# Minibinder design against a Pontixanthobacter antibiotic biosynthesis monooxygenase

This site asks a binder to cover a largely nonpolar stretch of helix while accommodating the charged side chains and backbone oxygens around it. Burying nonpolar surface generally pays, but any polar group that loses its water needs a new partner. The target is an antibiotic biosynthesis monooxygenase from Pontixanthobacter, possibly a single domain of it.

Target sequence: MITVIGKIKLPVDQVEKAREALVKAVAATRAEEGCIEYNFAEDVTEPGVLRISEVWDSKERLAPHFKSAHMVEFMTVAATLDVTERKVTMYEVSGSTPL

Starting binder, 73 residues: GEFFFDDDEDDEEFERFLSKFNKIMDLKIRRRRGEDSEEIREELEELAAEIEEEGDDEDYEGGYLRVIKALLQ

Co-folded model of the target and the binder:
């Protein structure tokens, strides 16, 4: 099981354009085999910061995601955005316990 | 950081795909920050050539190459 946690930062006036592209990318990604969770959330205390949280069955399921048509489409939009910071970390997790 | 993925066959294939995605995003950020545009262009062109040489996979070749071409514009 793989957990991905991260953030991207962009100018506040570009968040709407990012949101429009992300709505489509998130919907398509959630339909991928082995995608358990895929979320982008606006940080309520840091304008322009989008927080990333993902859960995948395995690395094998996550690898095709980077070649998918919807990720390529998203990256094409992202190339027009002034992303100033990106920090994304993948964690291999041995288990999970609902609280 | 300081951690490496262990070298096994599944990790190698995964890391190859992930590293290209991460490299594209890194180069984009560096270019936006005003780093040496000539160096960034060379790195983008090298990455595109590498993908063309490796990838006969239609998703791989079409996807990443299209993004790199957009960044080279």
């Amino acid at each position: 099981m793989i957990t991905v946690i991260g953030k991207i930062k962009l100018p506040v006036d570009q968040v709407e354009k990012a949101r429009e592209a992300l709505v489509k990318a998130v919907a398509a990604t959630r339909a991928e085999e082995g995608c358990i969770e895929y979320n982008f959330a606006e940080d309520v205390t840091e304008p322009g910061v989008l927080r990333i949280s993902e859960v995948w069955d395995s690395k094998e399921r996550l690898a095709p995601h980077f070649k998918s048509a919807h990720m390529v489409e998203f990256m094409t939009v992202a190339a027009t955005l002034d992303v100033t910071e990106r920090k994304v970390t993948m964690y291999e997790v041995s288990g999970s316990t609902p609280l | 950081g300081e951690f490496f993925f262990d070298d096994d066959e599944d990790d190698e294939e995964f890391e190859r795909f992930l590293s290209k995605f991460n490299k594209i995003m890194d180069l984009k950020i560096r270019r936006r920050r005003g780093e040496d545009s000539e160096e960034i262009r060379e790195e983008l062109e090298e990455l595109a050539a590498e993908i063309e040489e490796e990838g006969d996979d239609e998703d791989y070749e079409g996807g990443y190459l299209r993004v790199i071409k957009a960044l080279l514009q």

All structures and effects on binding here are computed by a structure prediction model, not measured. The binder meets the target through its helices 1 and 3. Each design makes replacements in the current lead, initially the starting binder, and is compared with it.

## D59P

Binder D59, in helix 3, only grazes target K67. Proline is predicted to be harmless, and the lead stays. It makes the same glancing contact, so the aspartate's charge probably contributes little.

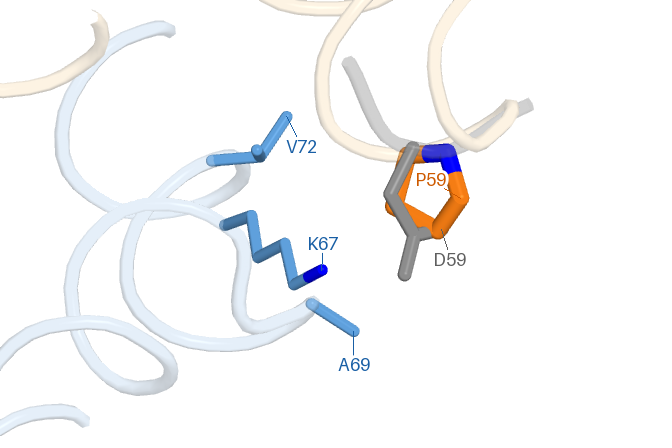
D59P near target K67, A69 and V72, with the old binder laid onto the new pose, the old side chain gray, the new one orange and target residues blue. Dashes in these pictures mark polar contacts in a single prediction; the text counts only contacts that most of the models share.

## R66Y

Binder R66, also in helix 3, brushes target V72. With tyrosine, the design is about as likely to bind, by the model, and is not kept. Its pose is too uncertain to show what the ring does.

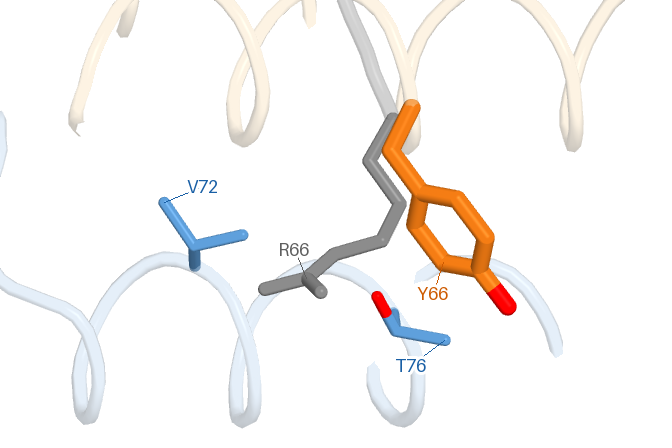
R66Y with target V72 and T76.

## M25E

In helix 1, binder M25 lies against target R86. The replacement is predicted to be harmless, without displacing the lead. Glutamate could in principle pair with the arginine, but there is no reliable pose to support that.

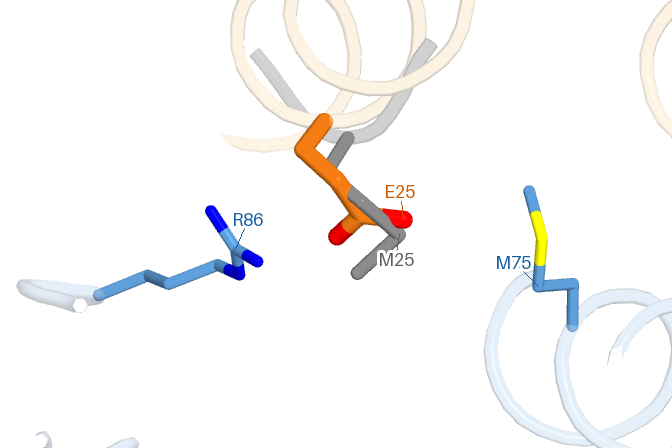
M25E with target M75 and R86.

## L18A

Binder L18 in helix 1 rests on target F66. Alanine is predicted to be helpful, and this design becomes the current lead. A18 still touches F66, while binder R32 gains contact with target T84. The smaller side chain may let the helix settle more comfortably over the ring.

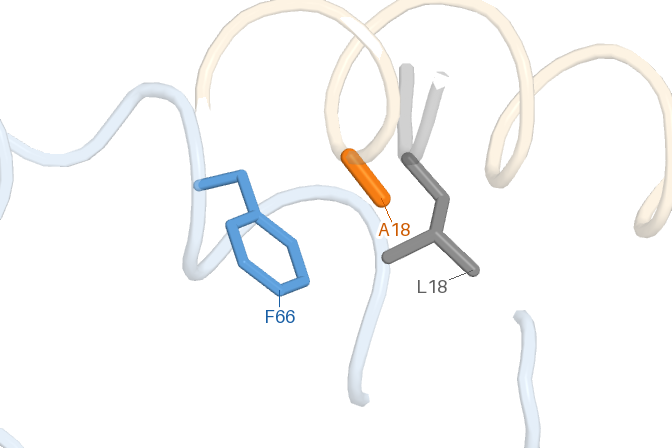
L18A with target F66.

## N22K

Binder N22, a turn further along, hydrogen-bonds to target R86. Lysine leaves predicted binding about the same and is not carried forward. It hardly reaches R86, which suggests that the hydrogen bond is dispensable.

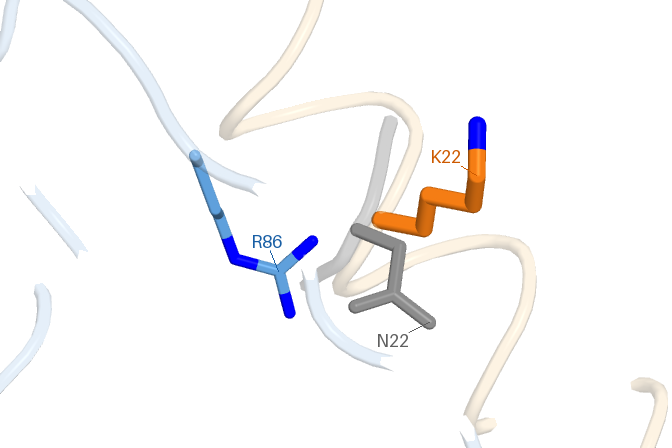
N22K with target R86.

## Y64R

From helix 3, binder Y64 hydrogen-bonds to the backbone of target F66 and leans on V72. The arginine design is less likely to bind, by the model, and is dropped. It cannot be placed with confidence. Tyrosine plausibly suits this spot because it combines a nonpolar ring with a hydroxyl that reaches the backbone.

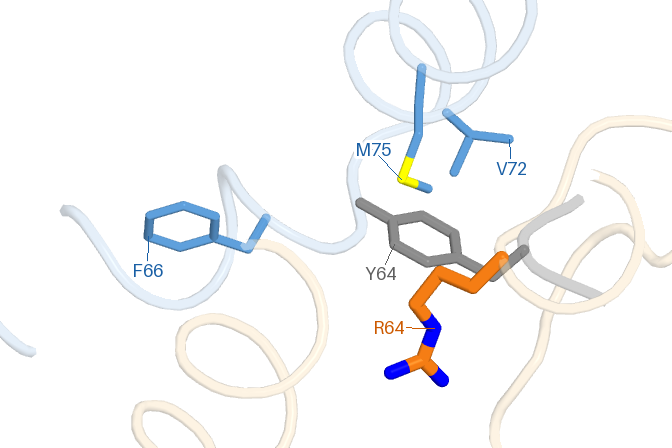
Y64R with target F66, V72 and M75.

## E13L/I24A/R32K/Y60R

In helix 1, binder E13 skims target A63, I24 sits on M75, and R32 lies against D82 and T84. Binder Y60, in helix 3, covers target K67. Together the replacements are predicted to be harmful, so the lead is unchanged. No dependable pose emerges, and no single replacement can be blamed.

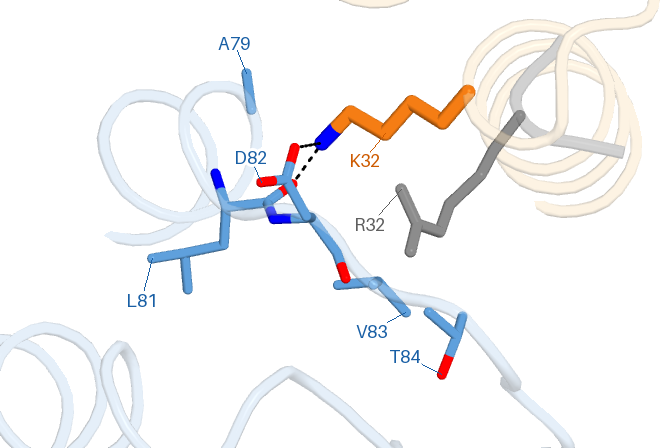
R32K with target A79, L81, D82, V83 and T84.

## F14I

Binder F14, early in helix 1, contacts target L62, A63 and M90. Isoleucine is predicted to be harmless and is not adopted. It touches target K59 and A63 instead, while binder I29 picks up target T84. An aromatic ring does not appear essential here.

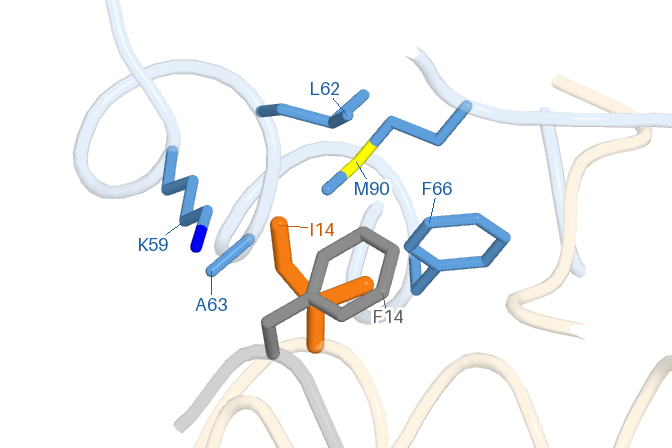
F14I with target K59, L62, A63, F66 and M90.

## K28M

Binder K28, late in helix 1, lies on target A79 and hydrogen-bonds to the backbone of L81. By the model, the methionine design is far more likely to bind, and it takes over as the current lead.

M28 covers target A78 and A79. Binder R32 lets go of target T84 and hydrogen-bonds to the backbone of A79 and L81, while binder I29 reaches T84. Methionine probably fits the alanine patch without the cost of burying a charge, leaving arginine to satisfy the nearby backbone oxygens.

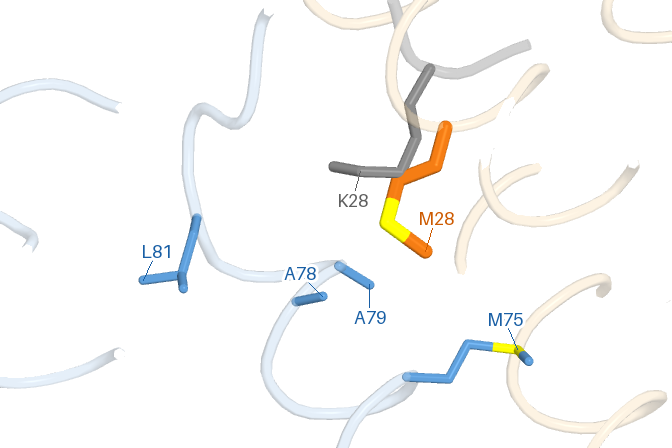
K28M with target M75, A78, A79 and L81.

## F14Y

In the current lead, binder F14 touches target K59, L62, A63, F66 and M90. Adding a hydroxyl is predicted to be harmless, and the lead stands. Tyrosine keeps the same neighbors, although binder D11 loses its salt bridge to target K59. The site seems to have room for the hydroxyl without rewarding it.

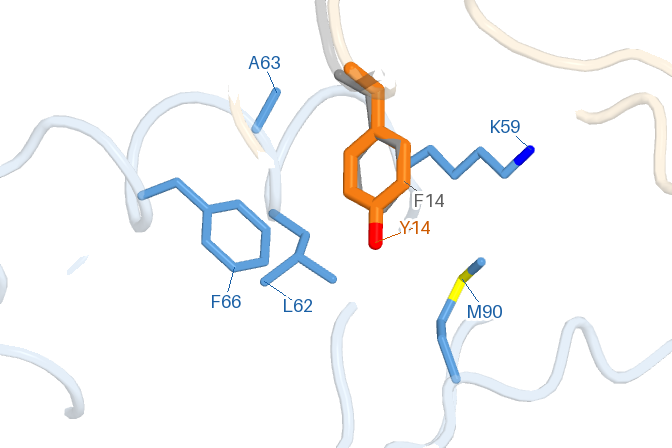
F14Y with target K59, L62, A63, F66 and M90.

## I24L

Binder I24 rests on target M75. The leucine design is about equally likely to bind, by the model, so isoleucine stays. Leucine makes the same contact, suggesting that the exact branching matters little.

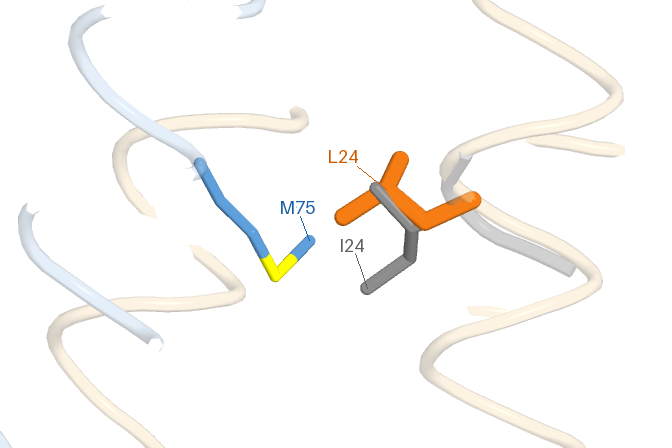
I24L with target M75.

## F21E

Midway along helix 1, binder F21 nestles among target F66, M71 and M75. Glutamate is predicted to be very harmful and is discarded. It still meets F66 and M75 but loses M71, and binder M25 gains contact with target M75. The likely cost is trading a well-fitted ring for a carboxylate in nonpolar surroundings.

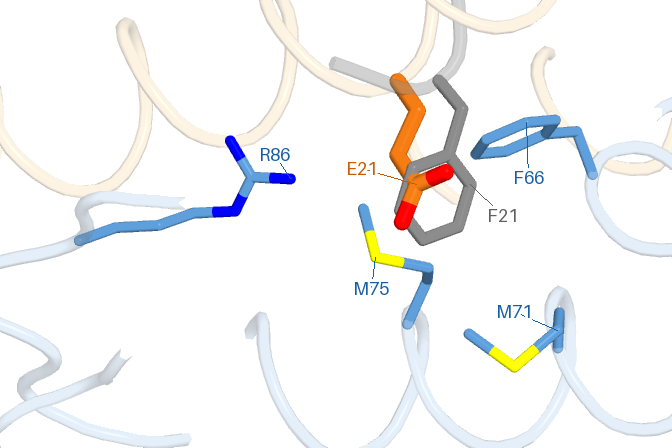
F21E with target F66, M71, M75 and R86.

## D10S/F14Y/A18F/Y64K

Binder D10 sits against the like-charged target E60, F14 fills the patch around L62 and M90, and A18 touches F66. Binder Y64 bonds to the target F66 backbone and covers V72 and M75. This combination is far less likely to bind, by the model, and is not kept.

S10, Y14 and F18 make no lasting target contact, and K64 retains only V72. Binder F17 shifts from target K67 to L62 and M90, and binder Y60 also loses K67, suggesting that the binder has slipped. F14Y is tolerated alone, and the results at positions 18 and 64 make A18F and Y64K suspects, but neither is isolated.

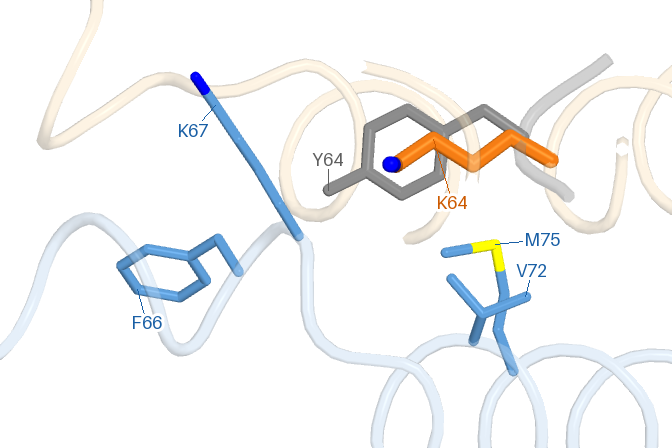
Y64K with target F66, K67, V72 and M75.

## F17V

Binder F17 in helix 1 lies along target K67. Valine is predicted to be helpful, giving a new current lead. V17 touches both F66 and K67, and binder E13 forms a salt bridge to K67. Less bulk may allow this closer approach, apparently outweighing binder R16's new proximity to the like-charged K67 and binder F14's lost contact with target A63.

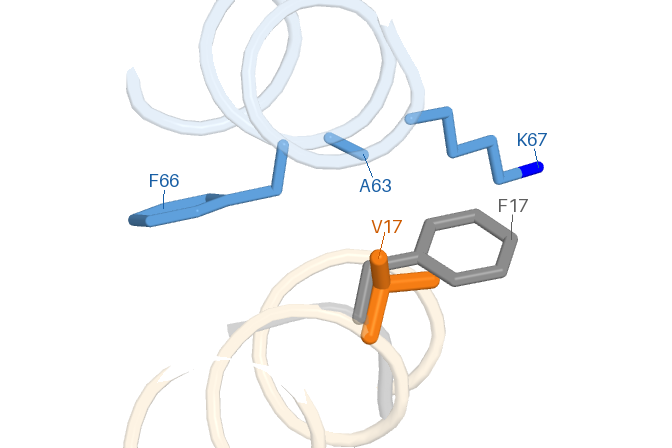
F17V with target A63, F66 and K67.

## M28V

Binder M28 spans target A78 and A79. With valine, the design is less likely to bind, by the model, so methionine stays. V28 reaches only A79. Binder R32 trades its backbone bond to target A79 for one to T80, and binder I29 loses target T84 and E85. Being nonpolar seems insufficient here without methionine's reach.

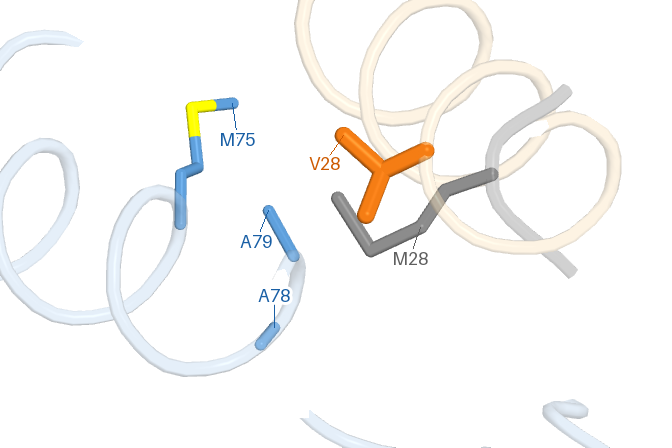
M28V with target M75, A78 and A79.

## D10A/F14Y/I24V/I29A

Along helix 1, binder D10 now has no lasting target contact, while F14 touches target K59, L62, F66 and M90. Binder I24 sits on target M75, and I29 lies along the stretch from V83 to R86. The set is predicted to be helpful and is carried forward whole as the current lead.

A10 grazes target E60, Y14 and V24 keep their predecessors' partners, and A29 holds only T84. Binder F5, V17 and M28 gain target E60, A63 and M75 respectively, while binder E58 loses its salt bridge to K67 and binder V67 loses T76. Smaller side chains and less negative charge near E60 may improve the fit, but no replacement can be credited individually.

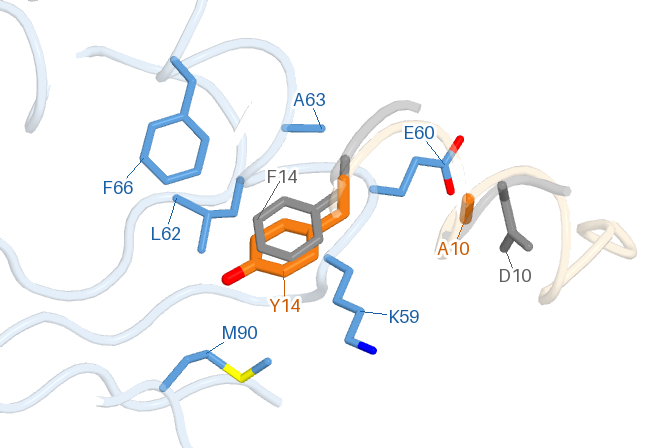
F14Y and D10A with target K59, E60, L62, A63, F66 and M90.

## Y60H

Binder Y60 in helix 3 lies against target K67. Histidine is predicted to be strongly harmful and is set aside. H60 still touches K67, but binder F5, M28 and A29 lose target E60, M75 and T84 respectively, as other helix 1 contacts form. Tyrosine's larger, more electron-rich ring may suit lysine better, though the contacts do not fully explain so large an effect.

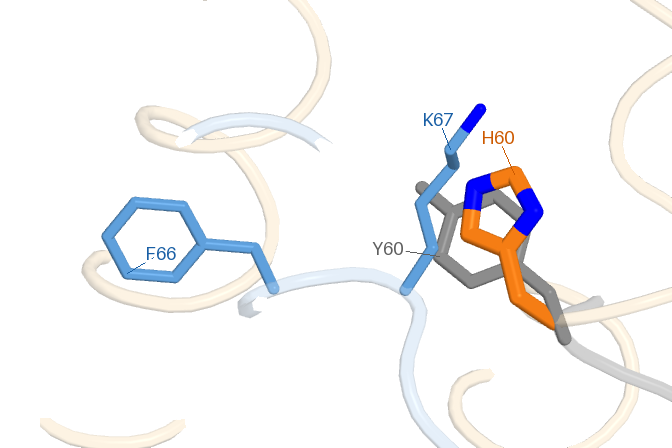
Y60H with target F66 and K67.

## The final design

The best design overall carries D10A/F14Y/F17V/L18A/I24V/K28M/I29A. By the model, it is far more likely to bind than the starting binder, and its interface is predicted with confidence.

Final sequence: GEFFFDDDEADEEYERVASKFNKVMDLMARRRRGEDSEEIREELEELAAEIEEEGDDEDYEGGYLRVIKALLQ

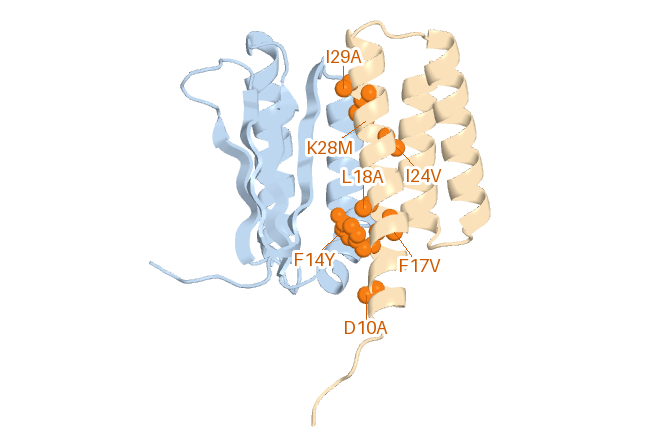
The final complex, with the target pale blue, the binder pale orange and side chains that differ from the start as orange spheres.

## What this target wants

The predictions favor a nonpolar center with carefully sized side chains. Binder position 21 does well with phenylalanine against target F66, M71 and M75. Position 28 prefers a long, uncharged methionine over target A78 and A79, with binder R32 bonding to the backbone nearby. Beside target F66, smaller residues are favored: valine at binder position 17 and alanine at 18.

In helix 3, the predictions favor keeping tyrosine at 60, against target K67, and at 64, where it joins nonpolar contact to a backbone hydrogen bond. Binder positions 14, 22, 24, 25, 59 and 66 tolerate the single replacements tried.

The predictions argue against a charge at binder positions 21, 28 or 64, a short side chain at 28, histidine at 60, and bulk at 17 or 18.